Researcher: The target is a DUF192 domain-containing protein from a Planctomycetota bacterium.

Target sequence: MRRSYRVVLVALMTGWNLMQAGCGPTAPNPLDELGTVDLTIKDRAFRLWIADDYQERLRGLMFVTAEQMAPLPDGTERGMIFVFDHEQQMSFWMKNTIIPLDIAYLDSDGVVLSMYTMIPLDTRVDQYPSREPARFAIEVNAQVFSDIGLNEGDRIEIPSSLLKP

Starting minibinder sequence: MEELKPRDTRGMSLRELTEYLSELVDRLLALEAQPDDSEEKRRQIKETLQEIERVKRAIGRKLGGNIAIF

Computed backbone of the complex, before any changes:
Amino acid sequence: MRRSYRVVLVALMTGWNLMQAGCGPTAPNPLDELGTVDLTIKDRAFRLWIADDYQERLRGLMFVTAEQMAPLPDGTERGMIFVFDHEQQMSFWMKNTIIPLDIAYLDSDGVVLSMYTMIPLDTRVDQYPSREPARFAIEVNAQVFSDIGLNEGDRIEIPSSLLKP
Amino acid sequence: MEELKPRDTRGMSLRELTEYLSELVDRLLALEAQPDDSEEKRRQIKETLQEIERVKRAIGRKLGGNIAIF
């Protein structure tokens, strides 16, 4: 568990960090340029970066570190909400995404359609499909959704600011 | 950066399309990391985004149509 991730992360981080952090085509993820929204899901507070345009959604959480995704001092969880202007079938991948994540796909009403735990750097495009048309996707640290007891069919209240046409 | 040469995606497998998409994303990130804000950089970014979208649509078709990749 922690030891397994440390060994894998050290090997990947050593190789990927040398190739990406200092030398290559990789830029840091400019998370500080994104807006945020606060949500409560079950009994847990979340502060999510908002990805609501094409390039923001394409970049997602690429290169985001465990430190950047760490809960705030008051326990508020971090993550990203992907916002679309309509429901569509979709599939997420983990290109350049170096930490494990949980994803929940939501319809326009905020109902959880499907959920997965996603493997770091998994570039297969067919592993994490929404299964039904989704309008939102929320990515958080792995195990957070299971820890709070979120299940398919549950409803997350989406702030009205994100319900724009 | 080198001029983008769009590939013919007809006949590419899902694996080949995914590898090509990955290369295009790497190209986009490299362009965005360049410190200048030239017309040439903006043009290359636009061309790369267009090719990314084209390849995403090809992948979506192989997955049963109308599946958007993110």

Modeller: The complexes are computed models, and every binding outcome is predicted from them rather than measured.

Researcher: Is Leu28→Arg, in the binder's first helix, a favourable mutation for binding?

Modeller: No, it is predicted to be unfavourable. Leucine only grazes target Leu58, while arginine finds no lasting partner and the binder sits differently. A charge may be poorly suited beside that nonpolar side chain. The starting design remains the reference, the best so far, against which each variant is judged.

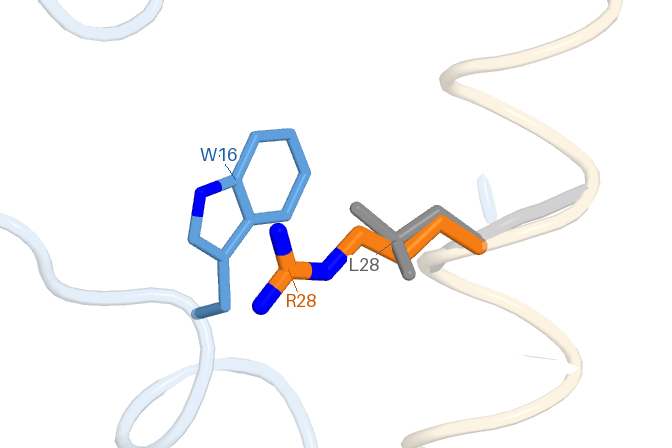
Leu28→Arg near target Trp16, with the earlier binder laid onto the new pose, the old side chain gray, the new one orange and target residues blue. Here and below, any dashes link polar atoms that lie close in one sampled model; the text goes by what most predictions agree on, which may be fewer bonds.

Researcher: Will the target be bound less tightly after Asp26→Lys + Lys56→Phe + Leu63→Met + Phe70→Val?

Modeller: Yes, far less tightly in the prediction, and the binder cannot be placed reliably. In the reference, binder Asp26 forms a salt bridge with target Lys95, and Phe70, on the binder's strand, rests against target Phe84, Gln88, Met90 and Phe92. Reversing that charge and removing that ring are plausible causes, but neither is isolated.

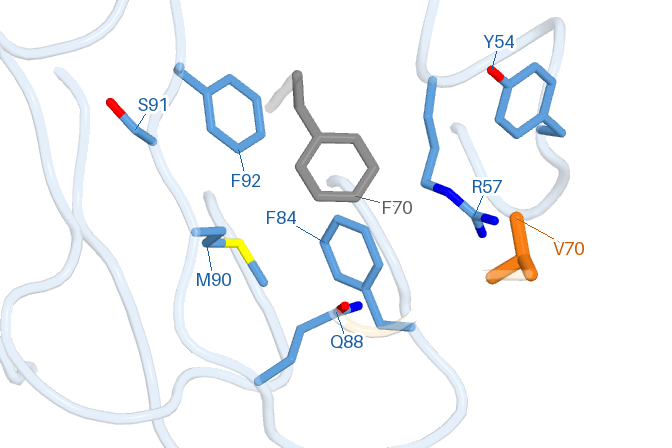
Phe70→Val, laid onto the earlier pose, with target Phe84, Gln88, Met90 and Phe92.

Researcher: Is the effect of Ser22→His on affinity positive, negative or null?

Modeller: The computed effect is strongly negative. This first-helix serine sits against target Trp93 and Lys95, hydrogen bonding to the lysine. With histidine, no dependable arrangement emerges. Perhaps its rigid ring cannot fit there while keeping the polar contact.

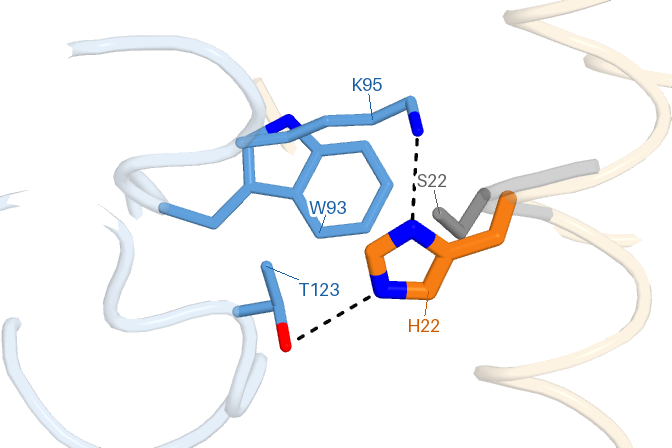
Ser22→His with target Trp93, Lys95 and Thr123.

Researcher: So with Val25→Ala, does binding go down?

Modeller: Yes, predicted binding drops. From the first helix, valine touches target Met62, Trp93 and Lys95, whereas alanine reaches only Lys95. Removing two methyl groups probably leaves the hydrophobic methionine and tryptophan less well covered.

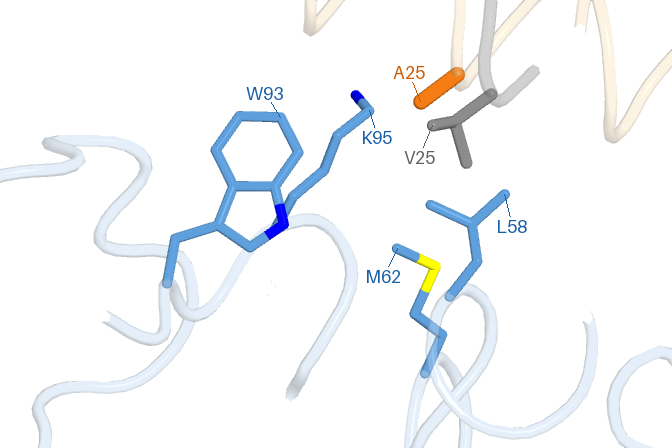
Val25→Ala with target Leu58, Met62, Trp93 and Lys95.

Researcher: After Glu32→Asp, how well does this binder bind?

Modeller: Better than before, the model predicts, so this becomes the reference. Both acids form a salt bridge from the first helix to target Arg59, but the shorter aspartate gives up a hydrogen bond to target Gln55. Those contacts do not explain the gain.

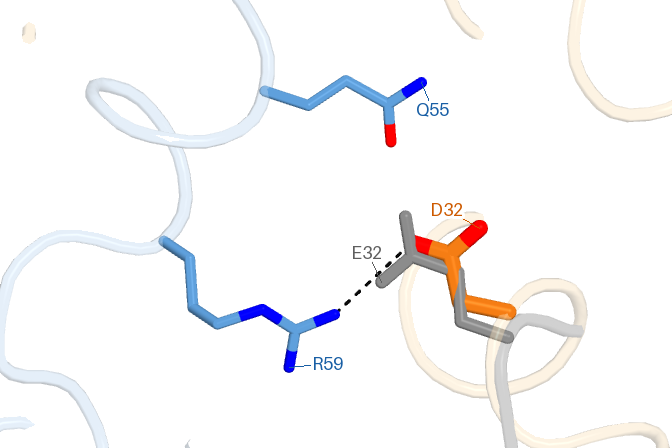
Glu32→Asp with target Gln55 and Arg59.

Researcher: Is the Glu39→Pro + Leu63→Phe variant a weaker or stronger partner?

Modeller: Stronger, by prediction, and both second-helix mutations carry forward. Binder Leu63 only skims target Val125 and Asp126, while the broader phenylalanine lies against Asp126. Position 39 has no persistent target contact either way, and binder Leu28 loses its packing with target Leu58. The ring may help, but its share cannot be separated from the proline's.

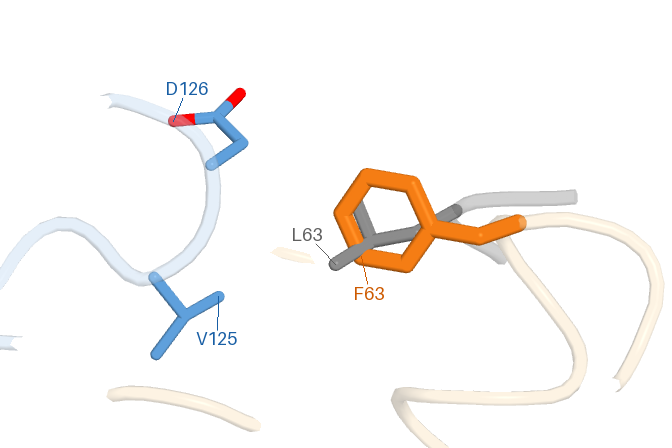
Leu63→Phe with target Val125 and Asp126.

Researcher: Is Arg15→Glu + Asp32→Glu + Gly60→Ser + Phe63→Leu favourable for binding?

Modeller: Yes, it is predicted to be favourable and becomes the reference. Binder positions 32 and 63 return to their starting residues. Glu32 regains the hydrogen bond to target Gln55 and keeps the Arg59 salt bridge, while Leu63 again makes only glancing contact. Binder Leu28 also recovers its packing with target Leu58. Positions 15 and 60 make no stable target contact before or after, and no single mutation can take the credit.

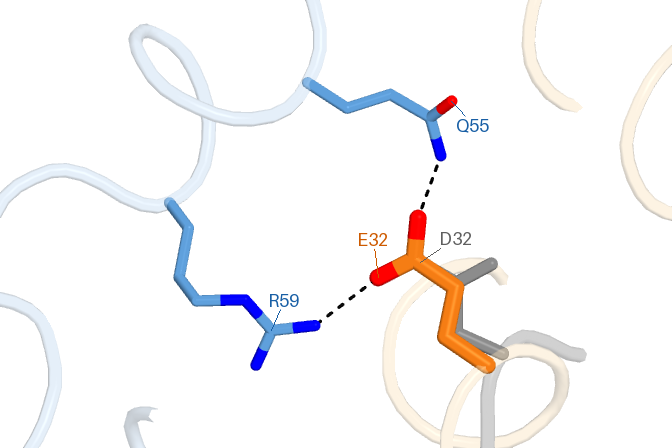
Asp32→Glu with target Gln55 and Arg59.

Researcher: Will the target be held less tightly after Ile67→Met?

Modeller: Yes, much less tightly, according to the model. Both side chains, in the loop before the binder's strand, lie against target Gln89, Met90 and Ser91, so the contacts leave the loss unexplained. Branched isoleucine may steady this segment better than flexible methionine.

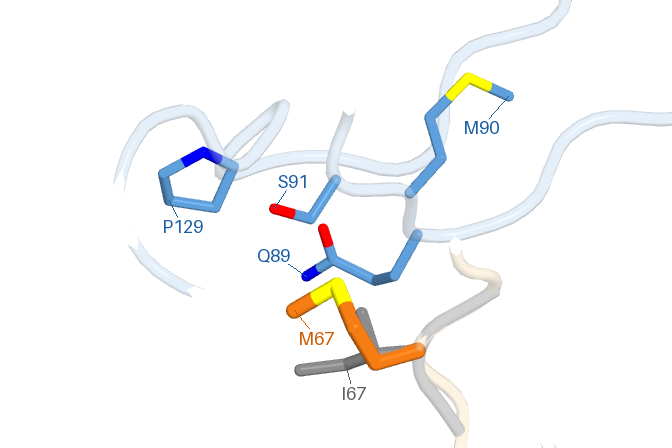
Ile67→Met with target Gln89, Met90, Ser91 and Pro129.

Researcher: Does Ser22→Glu have a positive, negative or null effect on affinity?

Modeller: Null, as computed, so serine stays. Glutamate still touches target Trp93 and Lys95, exchanges serine's hydrogen bonds to that lysine for a salt bridge, and adds a hydrogen bond to target Thr123. The cost of desolvating and ordering a longer, charged side chain may cancel those additions.

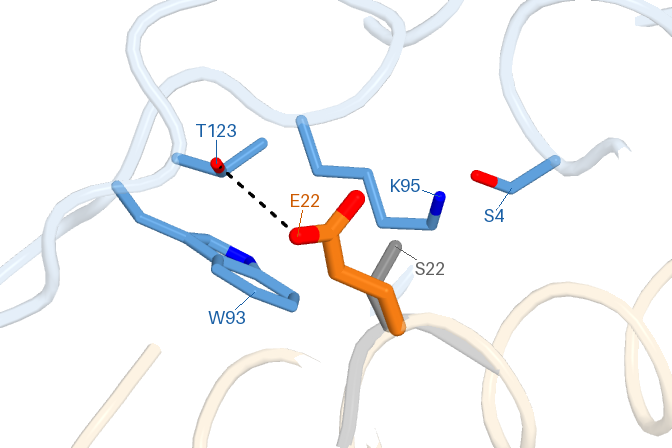
Ser22→Glu with target Trp93, Lys95 and Thr123.

Researcher: With Asp26→Ser + Leu28→Ser + Lys56→Gly + Phe70→Ala, does binding go down?

Modeller: Yes, modelled binding drops sharply. The salt bridge to target Lys95 becomes a hydrogen bond, packing against target Leu58 dwindles, and binder positions 53 and 56 both lose hydrogen bonds to target Tyr54. Binder Ala70 keeps the backbone bonds to target Ser91 and Trp93, but of the ring's packing partners only Phe92 remains. Any of these losses could contribute.

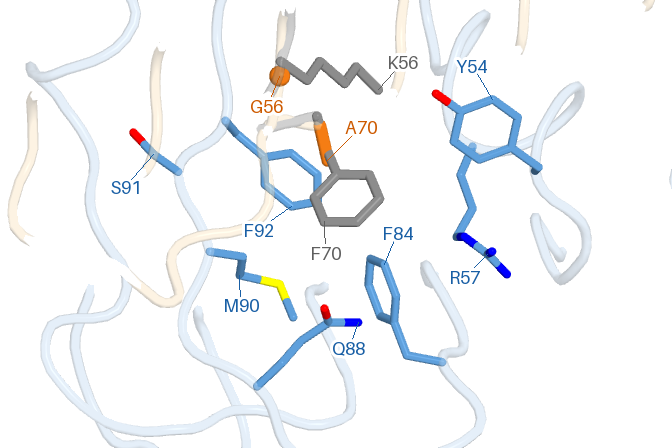
Phe70→Ala and Lys56→Gly with target Tyr54, Phe84, Met90 and Phe92.

Researcher: How well does the binder do after Leu21→Thr + Phe70→Trp?

Modeller: It is expected to bind far less well. Binder Thr21 still touches target Trp93, though with less nonpolar surface to offer than leucine. Binder Trp70 keeps its backbone bonds and its contact with target Phe84 and Phe92, but trades Gln88 and Met90 for Tyr54, Arg57 and Leu58. Meanwhile, binder Leu28 and Glu53 lose their packing. The larger ring may crowd them, although the threonine could also be responsible.

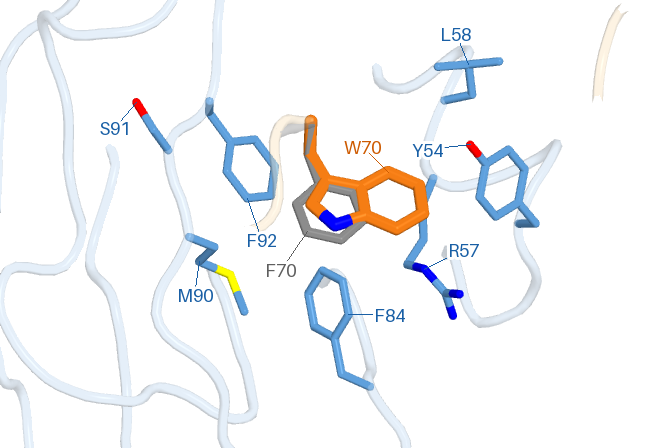
Phe70→Trp with target Tyr54, Arg57, Leu58, Phe84 and Phe92.

Researcher: Does Leu14→Tyr + Ser22→Pro + Ile45→Thr + Lys56→Arg make a weaker or stronger partner?

Modeller: A much weaker one, the prediction suggests. Binder Tyr14 adds a hydrogen bond to target Asp126, and binder Arg56 reaches target Leu58, but position 22 loses its hydrogen bonds to target Lys95. Packing from binder Glu53 and Ile59 also disappears. Proline lacks a backbone amide hydrogen and may disturb the first helix, though this variant cannot single it out.

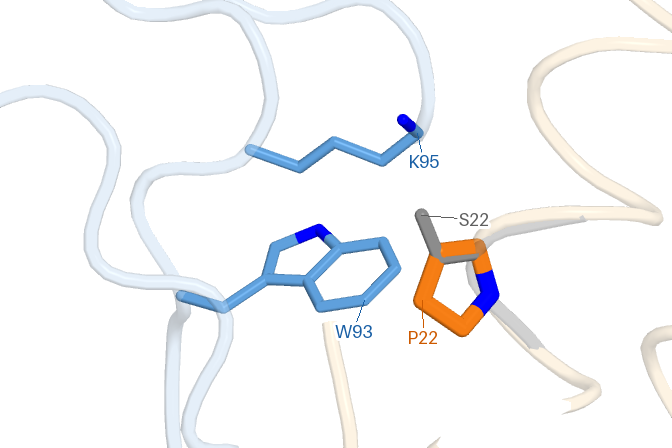
Ser22→Pro with target Trp93 and Lys95.

Researcher: Would Ser22→Arg + Ile67→Asp be a favourable change?

Modeller: No, it is predicted to be highly unfavourable. The binder adopts another pose, with Arg22 against target Thr65 and Ile98 instead of Trp93 and Lys95. Binder Asp67 retains none of isoleucine's contacts with target Gln89, Met90 and Ser91. Arginine may be repelled by the lysine, and aspartate is probably a poor substitute for nonpolar packing.

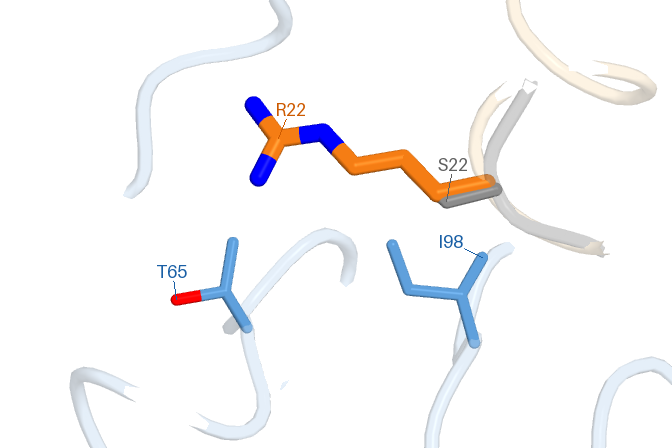
Ser22→Arg with target Thr65 and Ile98, the earlier binder laid onto the new pose.

Researcher: Is the target bound less tightly after Ser22→Asp + Glu23→Tyr?

Modeller: No, about equally tightly in the model, so the reference stands. Binder Asp22 forms a salt bridge with target Lys95 in place of serine's hydrogen bonds and no longer rests on target Trp93. Neither residue at position 23 engages the target consistently. As with glutamate, an acid seems tolerated beside this lysine.

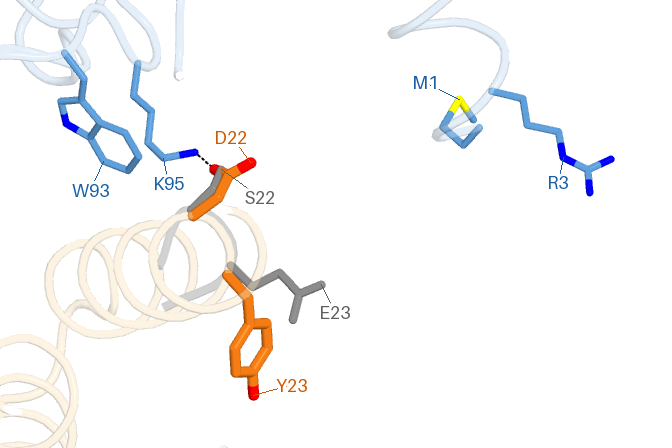
Ser22→Asp and Glu23→Tyr with target Met1, Arg3, Trp93 and Lys95.

Researcher: Is the effect of Glu23→Asp + Ile59→Lys + Leu63→Met + Ala68→Leu positive, negative or null?

Modeller: Strongly negative for predicted affinity, with no clear cause in the contacts. Binder Lys59 still meets target Val125, Met63 packs where leucine only grazed, and Asp23 has no regular partner. Binder Leu68 preserves the backbone bonds to target Gln89 and Ser91. A charge beside the valine, or extra bulk on the strand, might be costly.

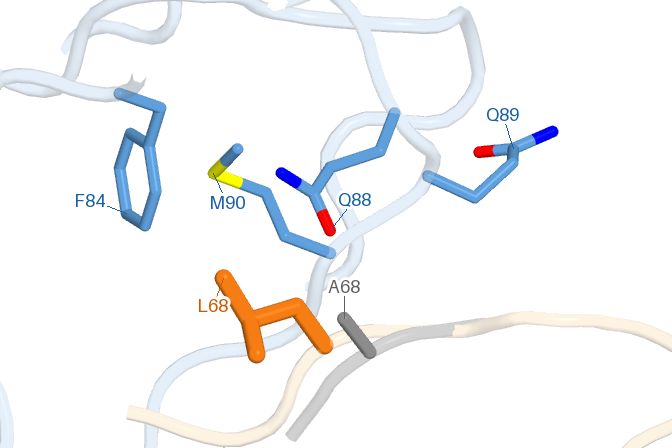
Ala68→Leu with target Phe84, Gln88, Gln89 and Met90.

Researcher: If the binder carries Leu21→Gln + Phe70→His, does binding go down?

Modeller: Yes, it is predicted to drop. Binder Gln21 stays against target Trp93. Binder His70 still meets target Phe84, Met90 and Phe92, but loses Gln88 and the backbone bond to Trp93. Both mutations put polar groups against largely hydrophobic surfaces, so either could account for the decline.

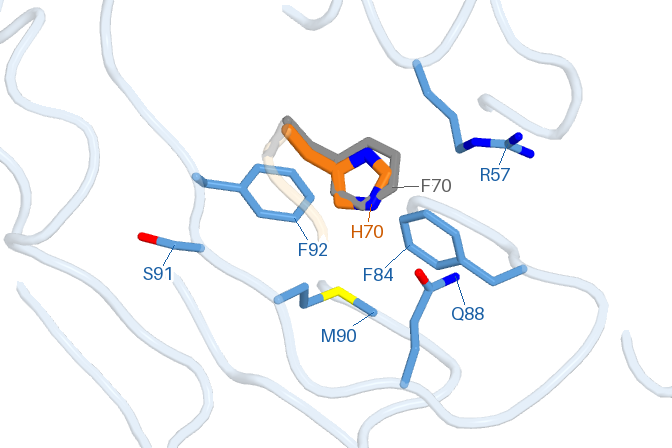
Phe70→His with target Phe84, Gln88, Met90 and Phe92.

Researcher: After Asn66→His + Phe70→Ala, how well does it bind?

Modeller: Far less well, by prediction. Binder loop position 66 loses a faint contact with target Gln89, and position 70 loses both its packing and its backbone bonds. The pose shifts, separating binder Val25 from target Trp93 and binder Leu29 from target Phe63. This fits an anchoring role for phenylalanine, although it is never changed alone.

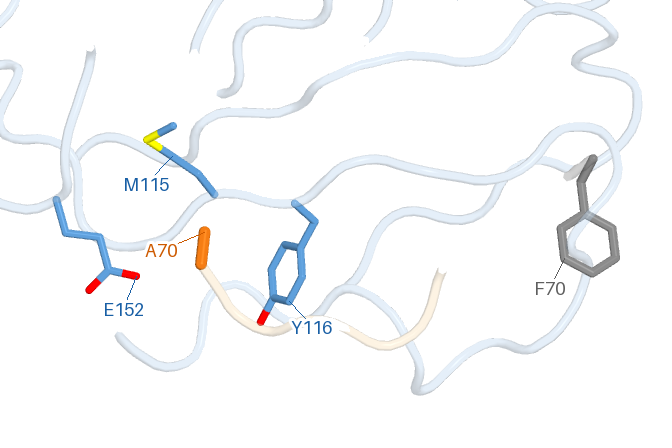
Phe70→Ala with target Met115, Tyr116 and Glu152, the earlier binder laid onto the new pose.

Researcher: Is Glu23→Ala + Ile45→Val + Leu49→Ala + Leu63→Phe a weaker or stronger partner?

Modeller: Apparently neither, as modelled, so the reference is unchanged. In the binder's second helix, Ala49 keeps contact with target Tyr54 but loses Gln55, which position 45 still only brushes. Binder Phe63 settles against target Asp126, while binder Ile59 loses target Val125. Position 23 remains unengaged. These changes may be minor, or may offset one another.

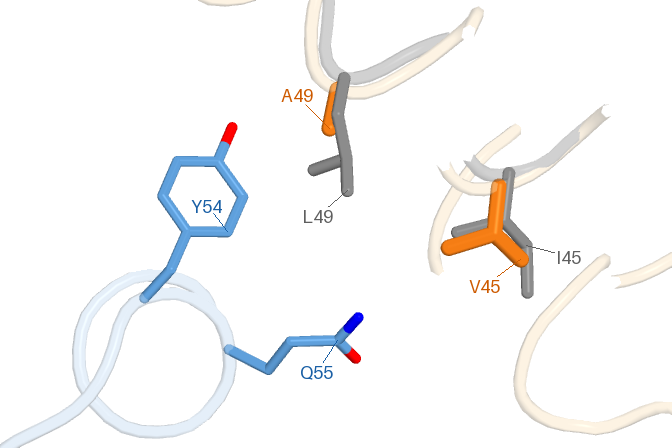
Leu49→Ala and Ile45→Val with target Tyr54 and Gln55.

Researcher: Which design is best overall?

Modeller: The current reference, which is predicted to bind far better than the start: MEELKPRDTRGMSLEELTEYLSELVDRLLALEAQPDDSPEKRRQIKETLQEIERVKRAISRKLGGNIAIF

Its net mutations are Arg15→Glu + Glu39→Pro + Gly60→Ser. The interface is modelled with confidence, yet none of these residues touches the target steadily. They may act indirectly, through the binder's shape or charge.

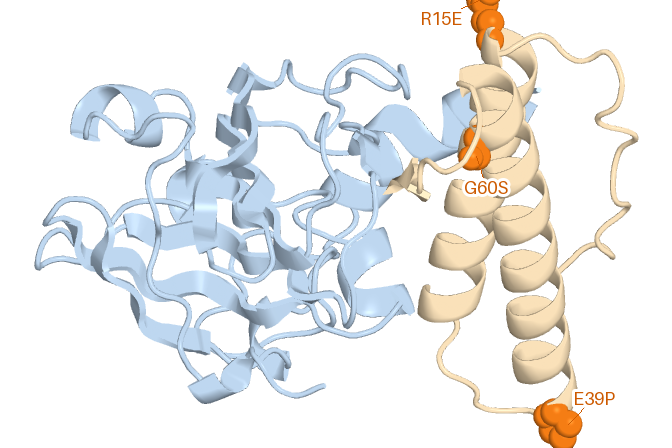
The whole final complex, with the target pale blue, the binder pale orange and side chains that differ from the start as orange spheres.

Researcher: What does this target want from a binder?

Modeller: The predictions favour a short strand whose positions 68 and 70 pair with the backbone of target Gln89, Ser91 and Trp93. Binder Ile67 should lead into it, since even methionine is costly. Phenylalanine appears to suit position 70, against target Phe84, Met90 and Phe92, and small alanine position 68, though that evidence comes from combined mutations.

On the binder's first helix, they favour hydrophobic Leu21 and Val25 over target Trp93, and Leu28 against target Leu58. Target Lys95 is well matched by serine or an acid at binder position 22, alongside Asp26, and target Arg59 by either acid at 32. The second helix supplies Glu53 and Lys56 for hydrogen bonds to target Tyr54, and nonpolar Ile59 for target Val125. Binder positions 23, 45, 49 and 63 seem more forgiving.

The predictions argue against histidine at 22, alanine at 25 and arginine at 28. With less certainty about the cause, they also disfavour proline or arginine at 22, polar residues at 21, aspartate at 67, and replacing Phe70 with something smaller, larger or more polar.